A binder for this site on bacterial glutaredoxin had to reconcile two kinds of chemistry: exposed aromatic rings and a proline that invited nonpolar packing, and nearby arginine, lysine and glutamine side chains that needed water or polar partners. All structures and rankings here were computed, and no statement about binding came from an experiment.

Target sequence: MPPVVIYTTAWCPYCIRAKQLLQRKGVDFQEIACDGKPELRAELARKAGSTTVPQIWIGETHVGGCDDLHALERAGKLDALLSA

Starting antibody Fv: VH: EVKLLESGGGLVQPGGSQKLSCAASGFTDNYFWMSWVRQAPGKGLEWIGEINEDGSTTNYTPSLKDKFIISRDNAKNTLYLQMSKVRSEDTALYYCARPDESGREYWGQGTTLTVSS VL: DIVMTQAAFSNPVTLGTSASISCRSSKSFSDSEALKLLYWYLQKPGQSPQLLIYQLSKRASGVPDRFSSSGSGTDFTLRISRVEAEDVGVYYCAQALDPPRTFGGGTKLEIK

Structure prediction before any mutation:
């Protein structure tokens, strides 16, 4: 199973929703909390092209945010990405 | 000190348009979703919608999404609510809100929109 | 839309005693992450709303420890120990479980 990383903040309901979906898939994801850490937001700008949260990687694939993760699930593509 | 200040309310005729502003001052970043919430006279709180950090994503209460547009200008630290086709039930006190990193949530004092009948 | 139901009034309370305010959701908060999407707000007379509780049970900055919150499934309770005169106002529960976010109708806390 590829490593799964999610960048979050505590005040973000969409971060919680994204984590809900990953938990339902049985994923042991790494959470990177951006609260009080502007260097992590700058890192997101470089890696994702955006400072917004959540931001999700599955292996080397940048999934995007909560809506993007759920779109993969609706399309039936999320399980395959998690299994790669 | 951090502060939110709504403005742009006033008297509007039914069917009209109005743009509300929320000026954010004292914040050092734009890394938080912001929201609009309203309260009709004598009534409870009603969530209108929200916008993410860079303005790329908005969400609305479904009954309002054809009438209201939320935007933000991070260069000006200002949140907007563009309202169209207003009706008497849109008469309310309009608040903006955002959290910070310390477990605090800031609300403005609100600006009143009154839609004449 | 998820409906959050609260009684419009609490029983009036004597200063220094405990009060409880109930909130019921039309949709179950079915797991530990879902429970983090329940909030409580207070609106004191003539004031803007203020966040009291986020993530079900975490107190917002500056909120005294006499406020606590618990619940699961569809049933949630805000408890106020040692009620003070400054606690008068309308208490709202709120959910971010499914869009749109919604507030309960509010429960007015009254002092005897």
């Amino acid at each position: 199973m590829p490593p799964v990383v999610i960048y979050t903040t505590a005040w973000c309901p969409y971060c919680i929703r994204a984590k809900q979906l990953l938990q339902r898939k049985g994923v042991d994801f790494q959470e990177i909390a951006c609260d009080g850490k502007p260097e992590l937001r700058a890192e997101l700008a470089r890696k994702a092209g955006s400072t917004t949260v959540p931001q999700i990687w599955i292996g080397e694939t940048h999934v995007g945010g909560c809506d993007d993760l759920h779109a993969l699930e609706r399309a039936g593509k999320l399980d395959a990405l998690l299994s790669a | 000190e951090v502060k939110l200040l709504e403005s742009g309310g006033g008297l509007v005729q039914p069917g009209g348009s109005q743009k509300l502003s929320c000026a954010a001052s004292g914040f050092t970043d734009n890394y938080f979703w912001m929201s609009w919430v309203r309260q009709a006279p004598g009534k409870g709180l009603e969530w209108i919608g929200e916008i993410n950090e860079d303005g790329s994503t908005t969400n609305y209460t479904p009954s309002l999404k054809d009438k209201f547009i939320i935007s933000r200008d991070n260069a000006k630290n200002t949140l907007y609510l563009q309202m169209s086709k207003v009706r008497s039930e849109d008469t309310a006190l309009y608040y903006c809100a955002r959290p910070d990193e310390s477990g605090r949530e800031y609300w403005g004092q609100g600006t009143t929109l009154t839609v004449s009948s | 839309d998820i409906v959050m139901t609260q009684a419009a009034f609490s029983n009036p309370v004597t200063l220094g005693t405990s009060a409880s305010i109930s909130c019921r959701s039309s949709k179950s908060f079915s797991d530990s992450e879902a429970l983090k999407l329940l909030y409580w707000y207070l609106q004191k007379p003539g004031q803007s709303p203020q966040l009291l509780i986020y993530q079900l049970s975490k107190r917002a900055s500056g909120v005294p420890d006499r406020f606590s919150s618990s619940g699961s499934g569809t049933d949630f309770t805000l408890r106020i120990s040692r009620v003070e005169a400054e606690d008068v106002g309308v208490y709202y529960c709120a959910q971010a479980l499914d869009p749109p976010r919604t507030f309960g109708g509010g429960t007015k806390l009254e002092i005897k």

Numbering ran sequentially along each chain. Binder residues are marked VH or VL, and all others belong to the target. Initially, VH reached Tyr14, Arg41 and Thr52, VL lay along the helix from Pro13 to Gln23, and both met Trp11. Each step was compared with the parent sequence, the best design up to that point, and only substitutions that ranked better were carried forward.

VH Y31D with VL P99L ranked about the same as the parent sequence. The aspartate kept the tyrosine's contacts with Arg41 and added a salt bridge, but gave up packing against Pro38 and Thr51. The leucine only grazed Tyr14 and Arg17, whereas proline had rested against Arg17. Gains and losses may have cancelled.

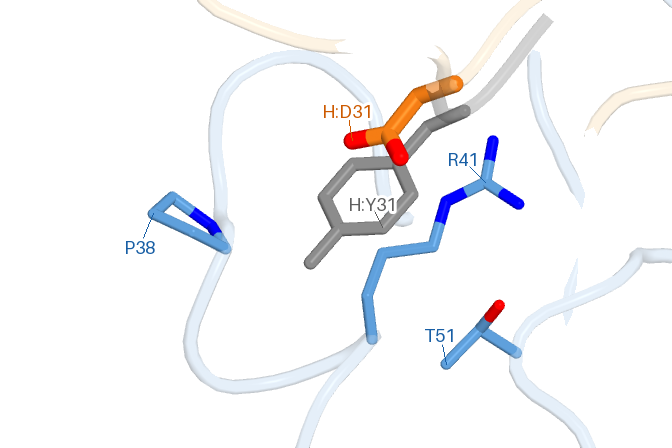
VH Y31D beside Pro38, Arg41 and Thr51, with the old side chain gray, the new one orange and target residues blue. Throughout, dashed lines are the polar contacts of just the one model drawn; the text goes by what most predictions agree on, which may be fewer bonds.

Combining VH D54F and VH E105D ranked far worse. VH Asp54 had lain against Thr52, while VH Glu105 had only brushed Trp11. The variant could not be placed reliably on the target, so its contacts offered no explanation and neither substitution could be singled out.

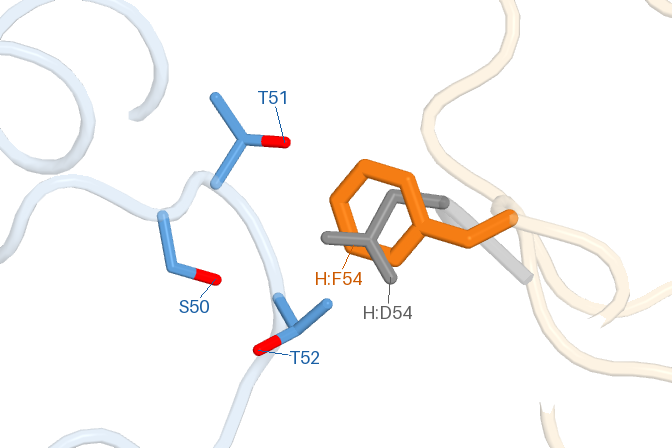
VH D54F near target Ser50, Thr51 and Thr52.

With VL E33D and VL A96D, the design ranked far worse. VL Glu33 had spanned Lys19, Gln20 and Gln23, hydrogen bonding to the last, and VL Ala96 had sat against Pro13 with its backbone bonded to Arg17. Shorter reach or a charge beside Pro13 might have been costly, but the modelled complex was too uncertain to tell.

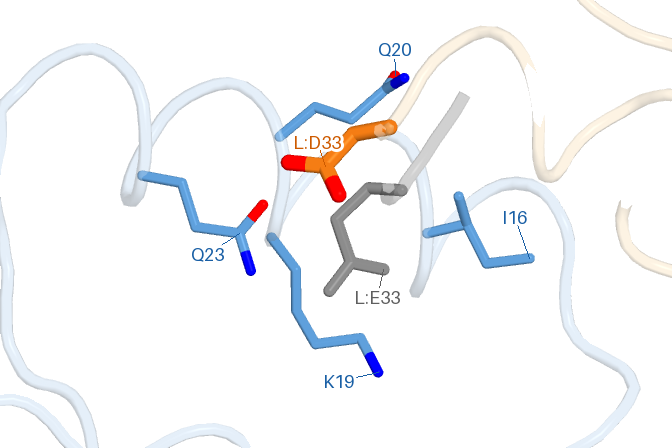
VL E33D with target Ile16, Lys19, Gln20 and Gln23.

VH R104N plus VL P99L left the ranking essentially unchanged. The arginine had made no consistent contact, and the asparagine scarcely reached Trp11. The leucine again traded proline's packing against Arg17 for glancing contact with Tyr14 and Arg17, so neither new side chain engaged the target firmly.

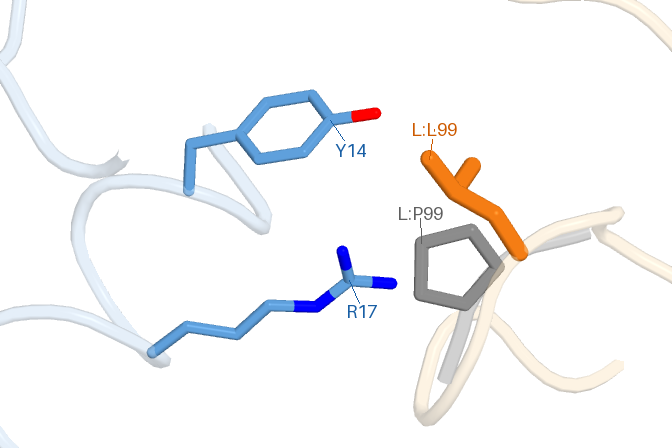
VL P99L beside target Tyr14 and Arg17.

The step pairing VH W33Y with VL Y54N ranked better and became the parent sequence. At VH position 33, tyrosine did not maintain tryptophan's packing against Tyr14. The asparagine in the VL framework still met Trp11, now joined by VL Gln55 and VL Lys58, and VL Leu37 gained Arg17. Meanwhile, VL contacts from Glu33 to Gln23 and from Ala96 to Pro13 faded. Smaller side chains may have let VL settle around Trp11, although the two contributions were not separated.

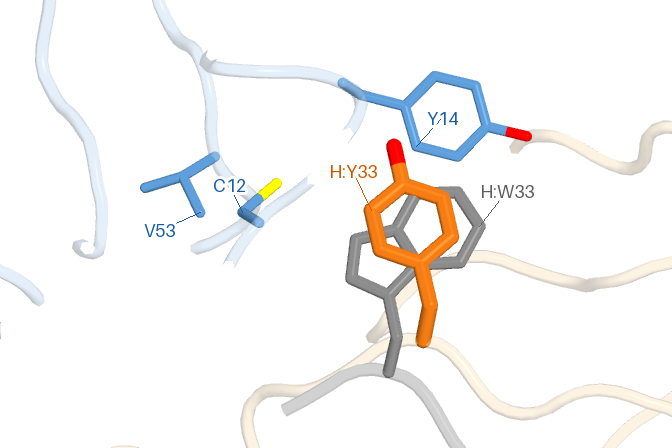
VH W33Y near target Cys12, Tyr14 and Val53.

VH Y31F and VH S102D together ranked about level with the parent sequence. Phenylalanine stayed against Arg41, added a backbone hydrogen bond to it and exchanged Thr51 for Pro38. The aspartate lost serine's faint contact with Trp11, where VL Leu51 took over from VL Gln55 and VL Lys58. Packing appeared to be redistributed without net benefit.

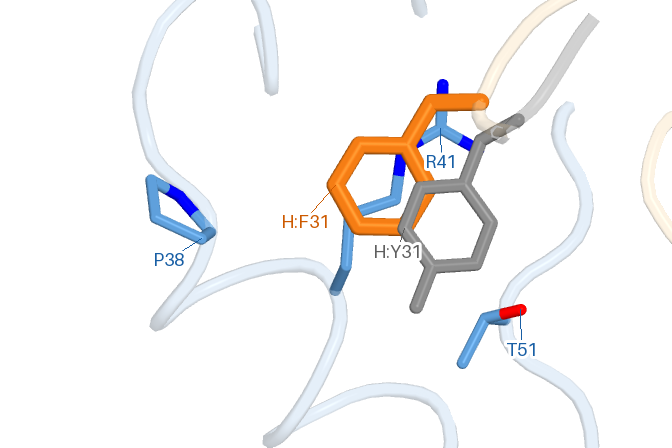
VH Y31F with target Pro38, Arg41 and Thr51.

A variant carrying VH Y33L and VL A96G ranked worse. Leucine reached Tyr14, which tyrosine had not steadily done, but glycine lost alanine's slight contact with Pro13, and VH Glu101 no longer bonded to the Gly36 backbone. Restoring contact with Tyr14 was therefore not enough in this pair.

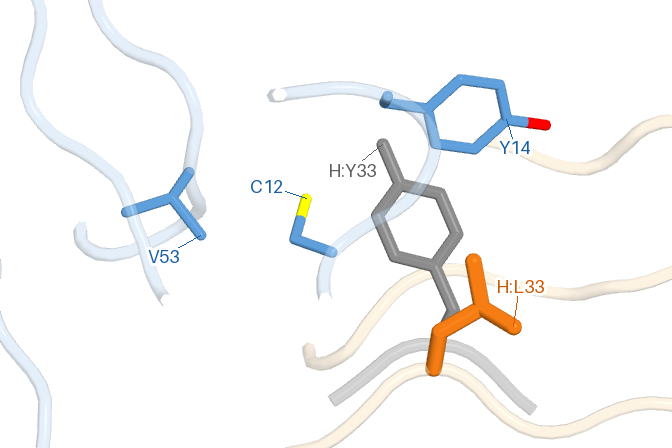
VH Y33L beside target Cys12, Tyr14 and Val53.

The single substitution VL L37P ranked far worse. Leucine had covered Pro13, Ile16 and Arg17, whereas proline retained only Ile16, and the binder shifted on the target. VH Glu50 lost its packing and hydrogen bond with Tyr14, and VH Glu53 left Thr52. New VH contacts with Asp35, Trp11 and Arg41 did not compensate. Proline's short reach and constrained backbone probably disturbed a loop that helped position both chains.

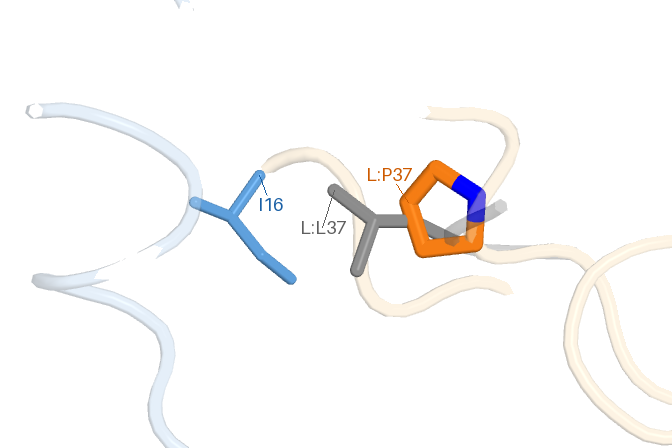
VL L37P near target Ile16, with the old binder superimposed on the new pose.

VH Y33V with VL K58S ranked worse. Neither tyrosine nor valine held a steady contact, and serine still met Trp11 as lysine had. The losses lay elsewhere: VH Tyr31 came away from Arg41, and VH Glu53 and VH Glu101 lost hydrogen bonds to the backbones of Val53 and Gly36, respectively. This suggested an indirect effect on how the VH loops sat.

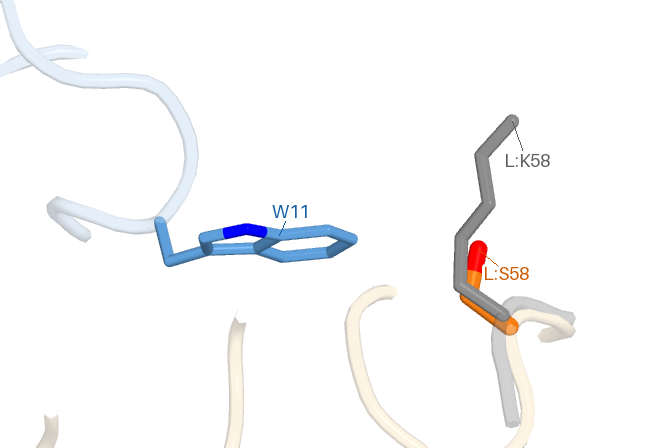
VL K58S beside target Trp11.

On its own, VH Y33N ranked worse. Neither side chain consistently touched the target, and the only other change was that VL Lys36 no longer lay near the like charge of Lys19, so the contacts did not explain the result. Since the leucine and valine variants had also fallen behind, an aromatic ring here may have supported the surrounding loops.

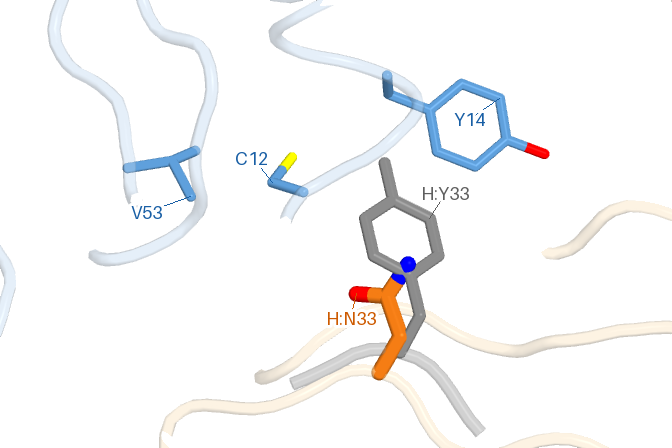
VH Y33N with target Cys12, Tyr14 and Val53.

VH P99Y ranked better and was taken into the parent sequence. Proline at this CDR-H3 position had made no lasting contact, while tyrosine lay against Trp11, Cys12 and Pro13. Its broad ring plausibly suited this largely nonpolar patch, though releasing proline's backbone constraint could also have helped. As the only substitution in the step, it could be credited with the gain.

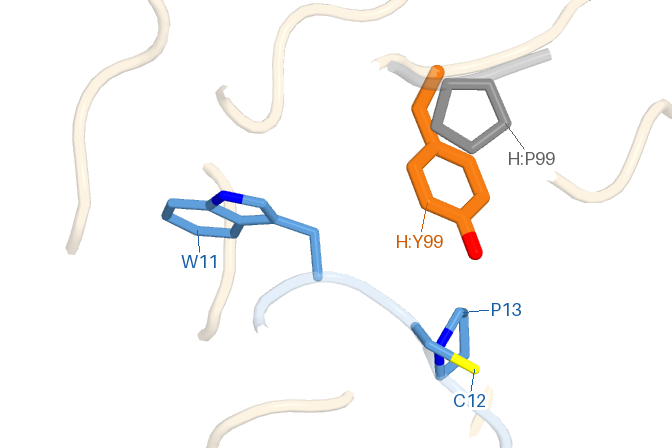
VH P99Y beside target Trp11, Cys12 and Pro13.

After VH D54S and VH S102V were introduced, the design ranked far worse. Aspartate's packing against Thr52 dwindled to a light touch from serine. Valine only skimmed Trp11, without the backbone hydrogen bond that VH Ser102 had made. Either loss could have mattered, although this was the second large drop involving replacement of VH Asp54.

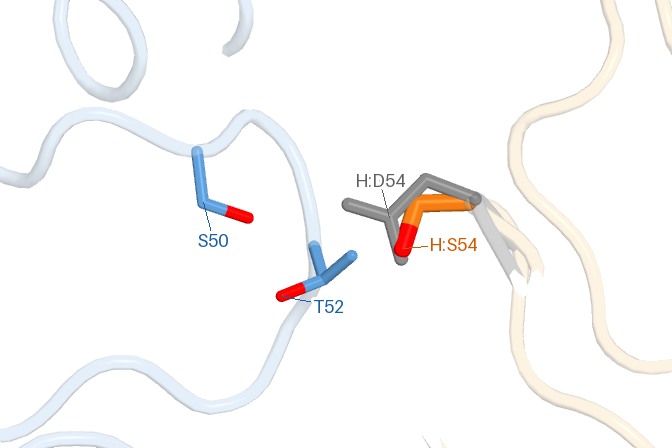
VH D54S near target Ser50 and Thr52.

VL D31N combined with VL P99L ranked better, and both were kept. Aspartate had packed against Gln20 and hydrogen bonded to it; asparagine bonded to its backbone and rested against Gln23. Nearby, the VL Ser32 backbone gained a hydrogen bond to Gln23, and VL Glu33 formed a salt bridge with Lys19. Leucine now covered Tyr14 as well as Arg17, while VH Asn59 switched its hydrogen bond from Tyr14 to Asp67. VL P99L had appeared in two neutral steps, which pointed toward VL D31N, but the parent sequence had since changed and the credit remained shared.

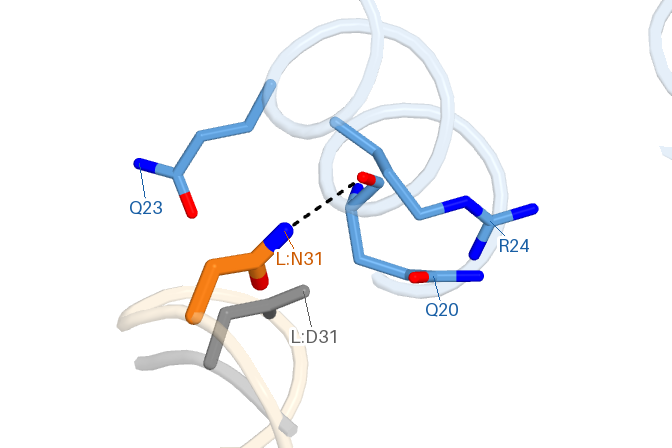
VL D31N with target Gln20, Gln23 and Arg24.

The pair VH E53K and VL L97M ranked worse. Glutamate had formed a salt bridge with Arg41, touched Thr52 and bonded to the Val53 backbone. Lysine lost all of this and brought a positive charge near Arg41, a likely source of repulsion. Methionine preserved the backbone bond to Arg17 but not leucine's contact with Gln20. VH Asp54 also left Thr52, and VH Tyr99 lost Trp11 and Cys12.

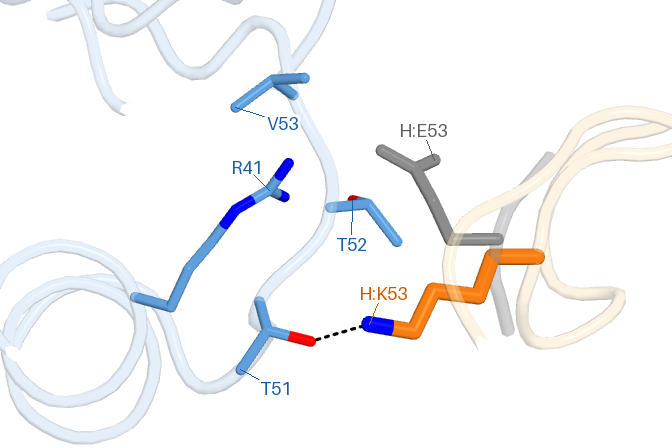
VH E53K beside target Arg41, Thr51, Thr52 and Val53.

With VL N54R and VL L97I, the design ranked worse. Arginine met Trp11 as asparagine had, and isoleucine kept leucine's contacts while adding a backbone hydrogen bond to Gln20. VL Ala34 gained Gln20, and VL Gln55 lost Ile16. These modest changes did not clearly account for the decline.

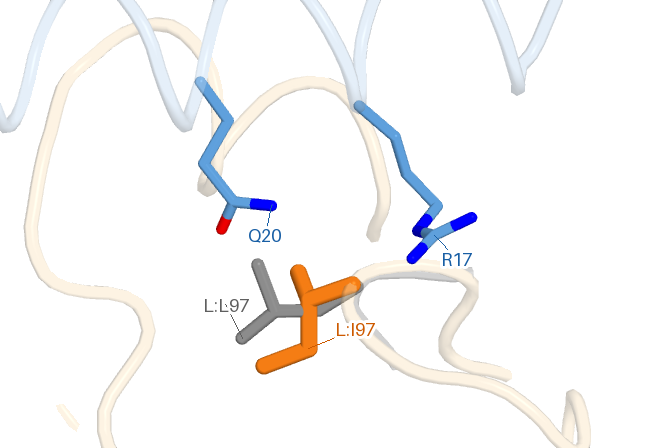
VL L97I near target Arg17 and Gln20.

The best design overall carried VH W33Y and P99Y together with VL D31N, Y54N and P99L. It ranked far better than the start, and its interface was predicted with confidence.

Final Fv: VH: EVKLLESGGGLVQPGGSQKLSCAASGFTDNYFYMSWVRQAPGKGLEWIGEINEDGSTTNYTPSLKDKFIISRDNAKNTLYLQMSKVRSEDTALYYCARYDESGREYWGQGTTLTVSS VL: DIVMTQAAFSNPVTLGTSASISCRSSKSFSNSEALKLLYWYLQKPGQSPQLLINQLSKRASGVPDRFSSSGSGTDFTLRISRVEAEDVGVYYCAQALDLPRTFGGGTKLEIK

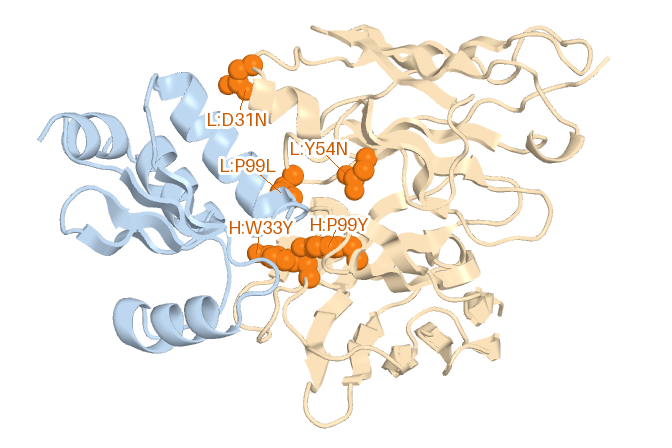
The whole final complex, with the target pale blue, the binder pale orange and side chains that differ from the start as orange spheres.

The predictions favored nonpolar coverage of the stretch from Trp11 to Arg17. Single substitutions gave the clearest support to VH Tyr99 over Trp11, Cys12 and Pro13, to VL Leu37 across Pro13, Ile16 and Arg17, and to VH Tyr33, which met Tyr14 in the final model. Paired steps supported a compact VL Asn54 beside Trp11 and an aliphatic VL Leu99 against Tyr14 and Arg17.

Around that center, the models preferred matched polar groups: acidic VH Glu53 and VH Asp54 toward Arg41 and Thr52, and VL Asn31 and VL Glu33 along Lys19, Gln20 and Gln23. VH Glu50 also hydrogen bonded to Tyr14, though it was never varied. The predictions disfavored proline at VL position 37 and smaller, nonaromatic residues at VH position 33. With less certainty, because the substitutions came in pairs, they also argued against a positive charge facing Arg41, arginine at VL position 54, and replacing VH Asp54 or VL Ala96.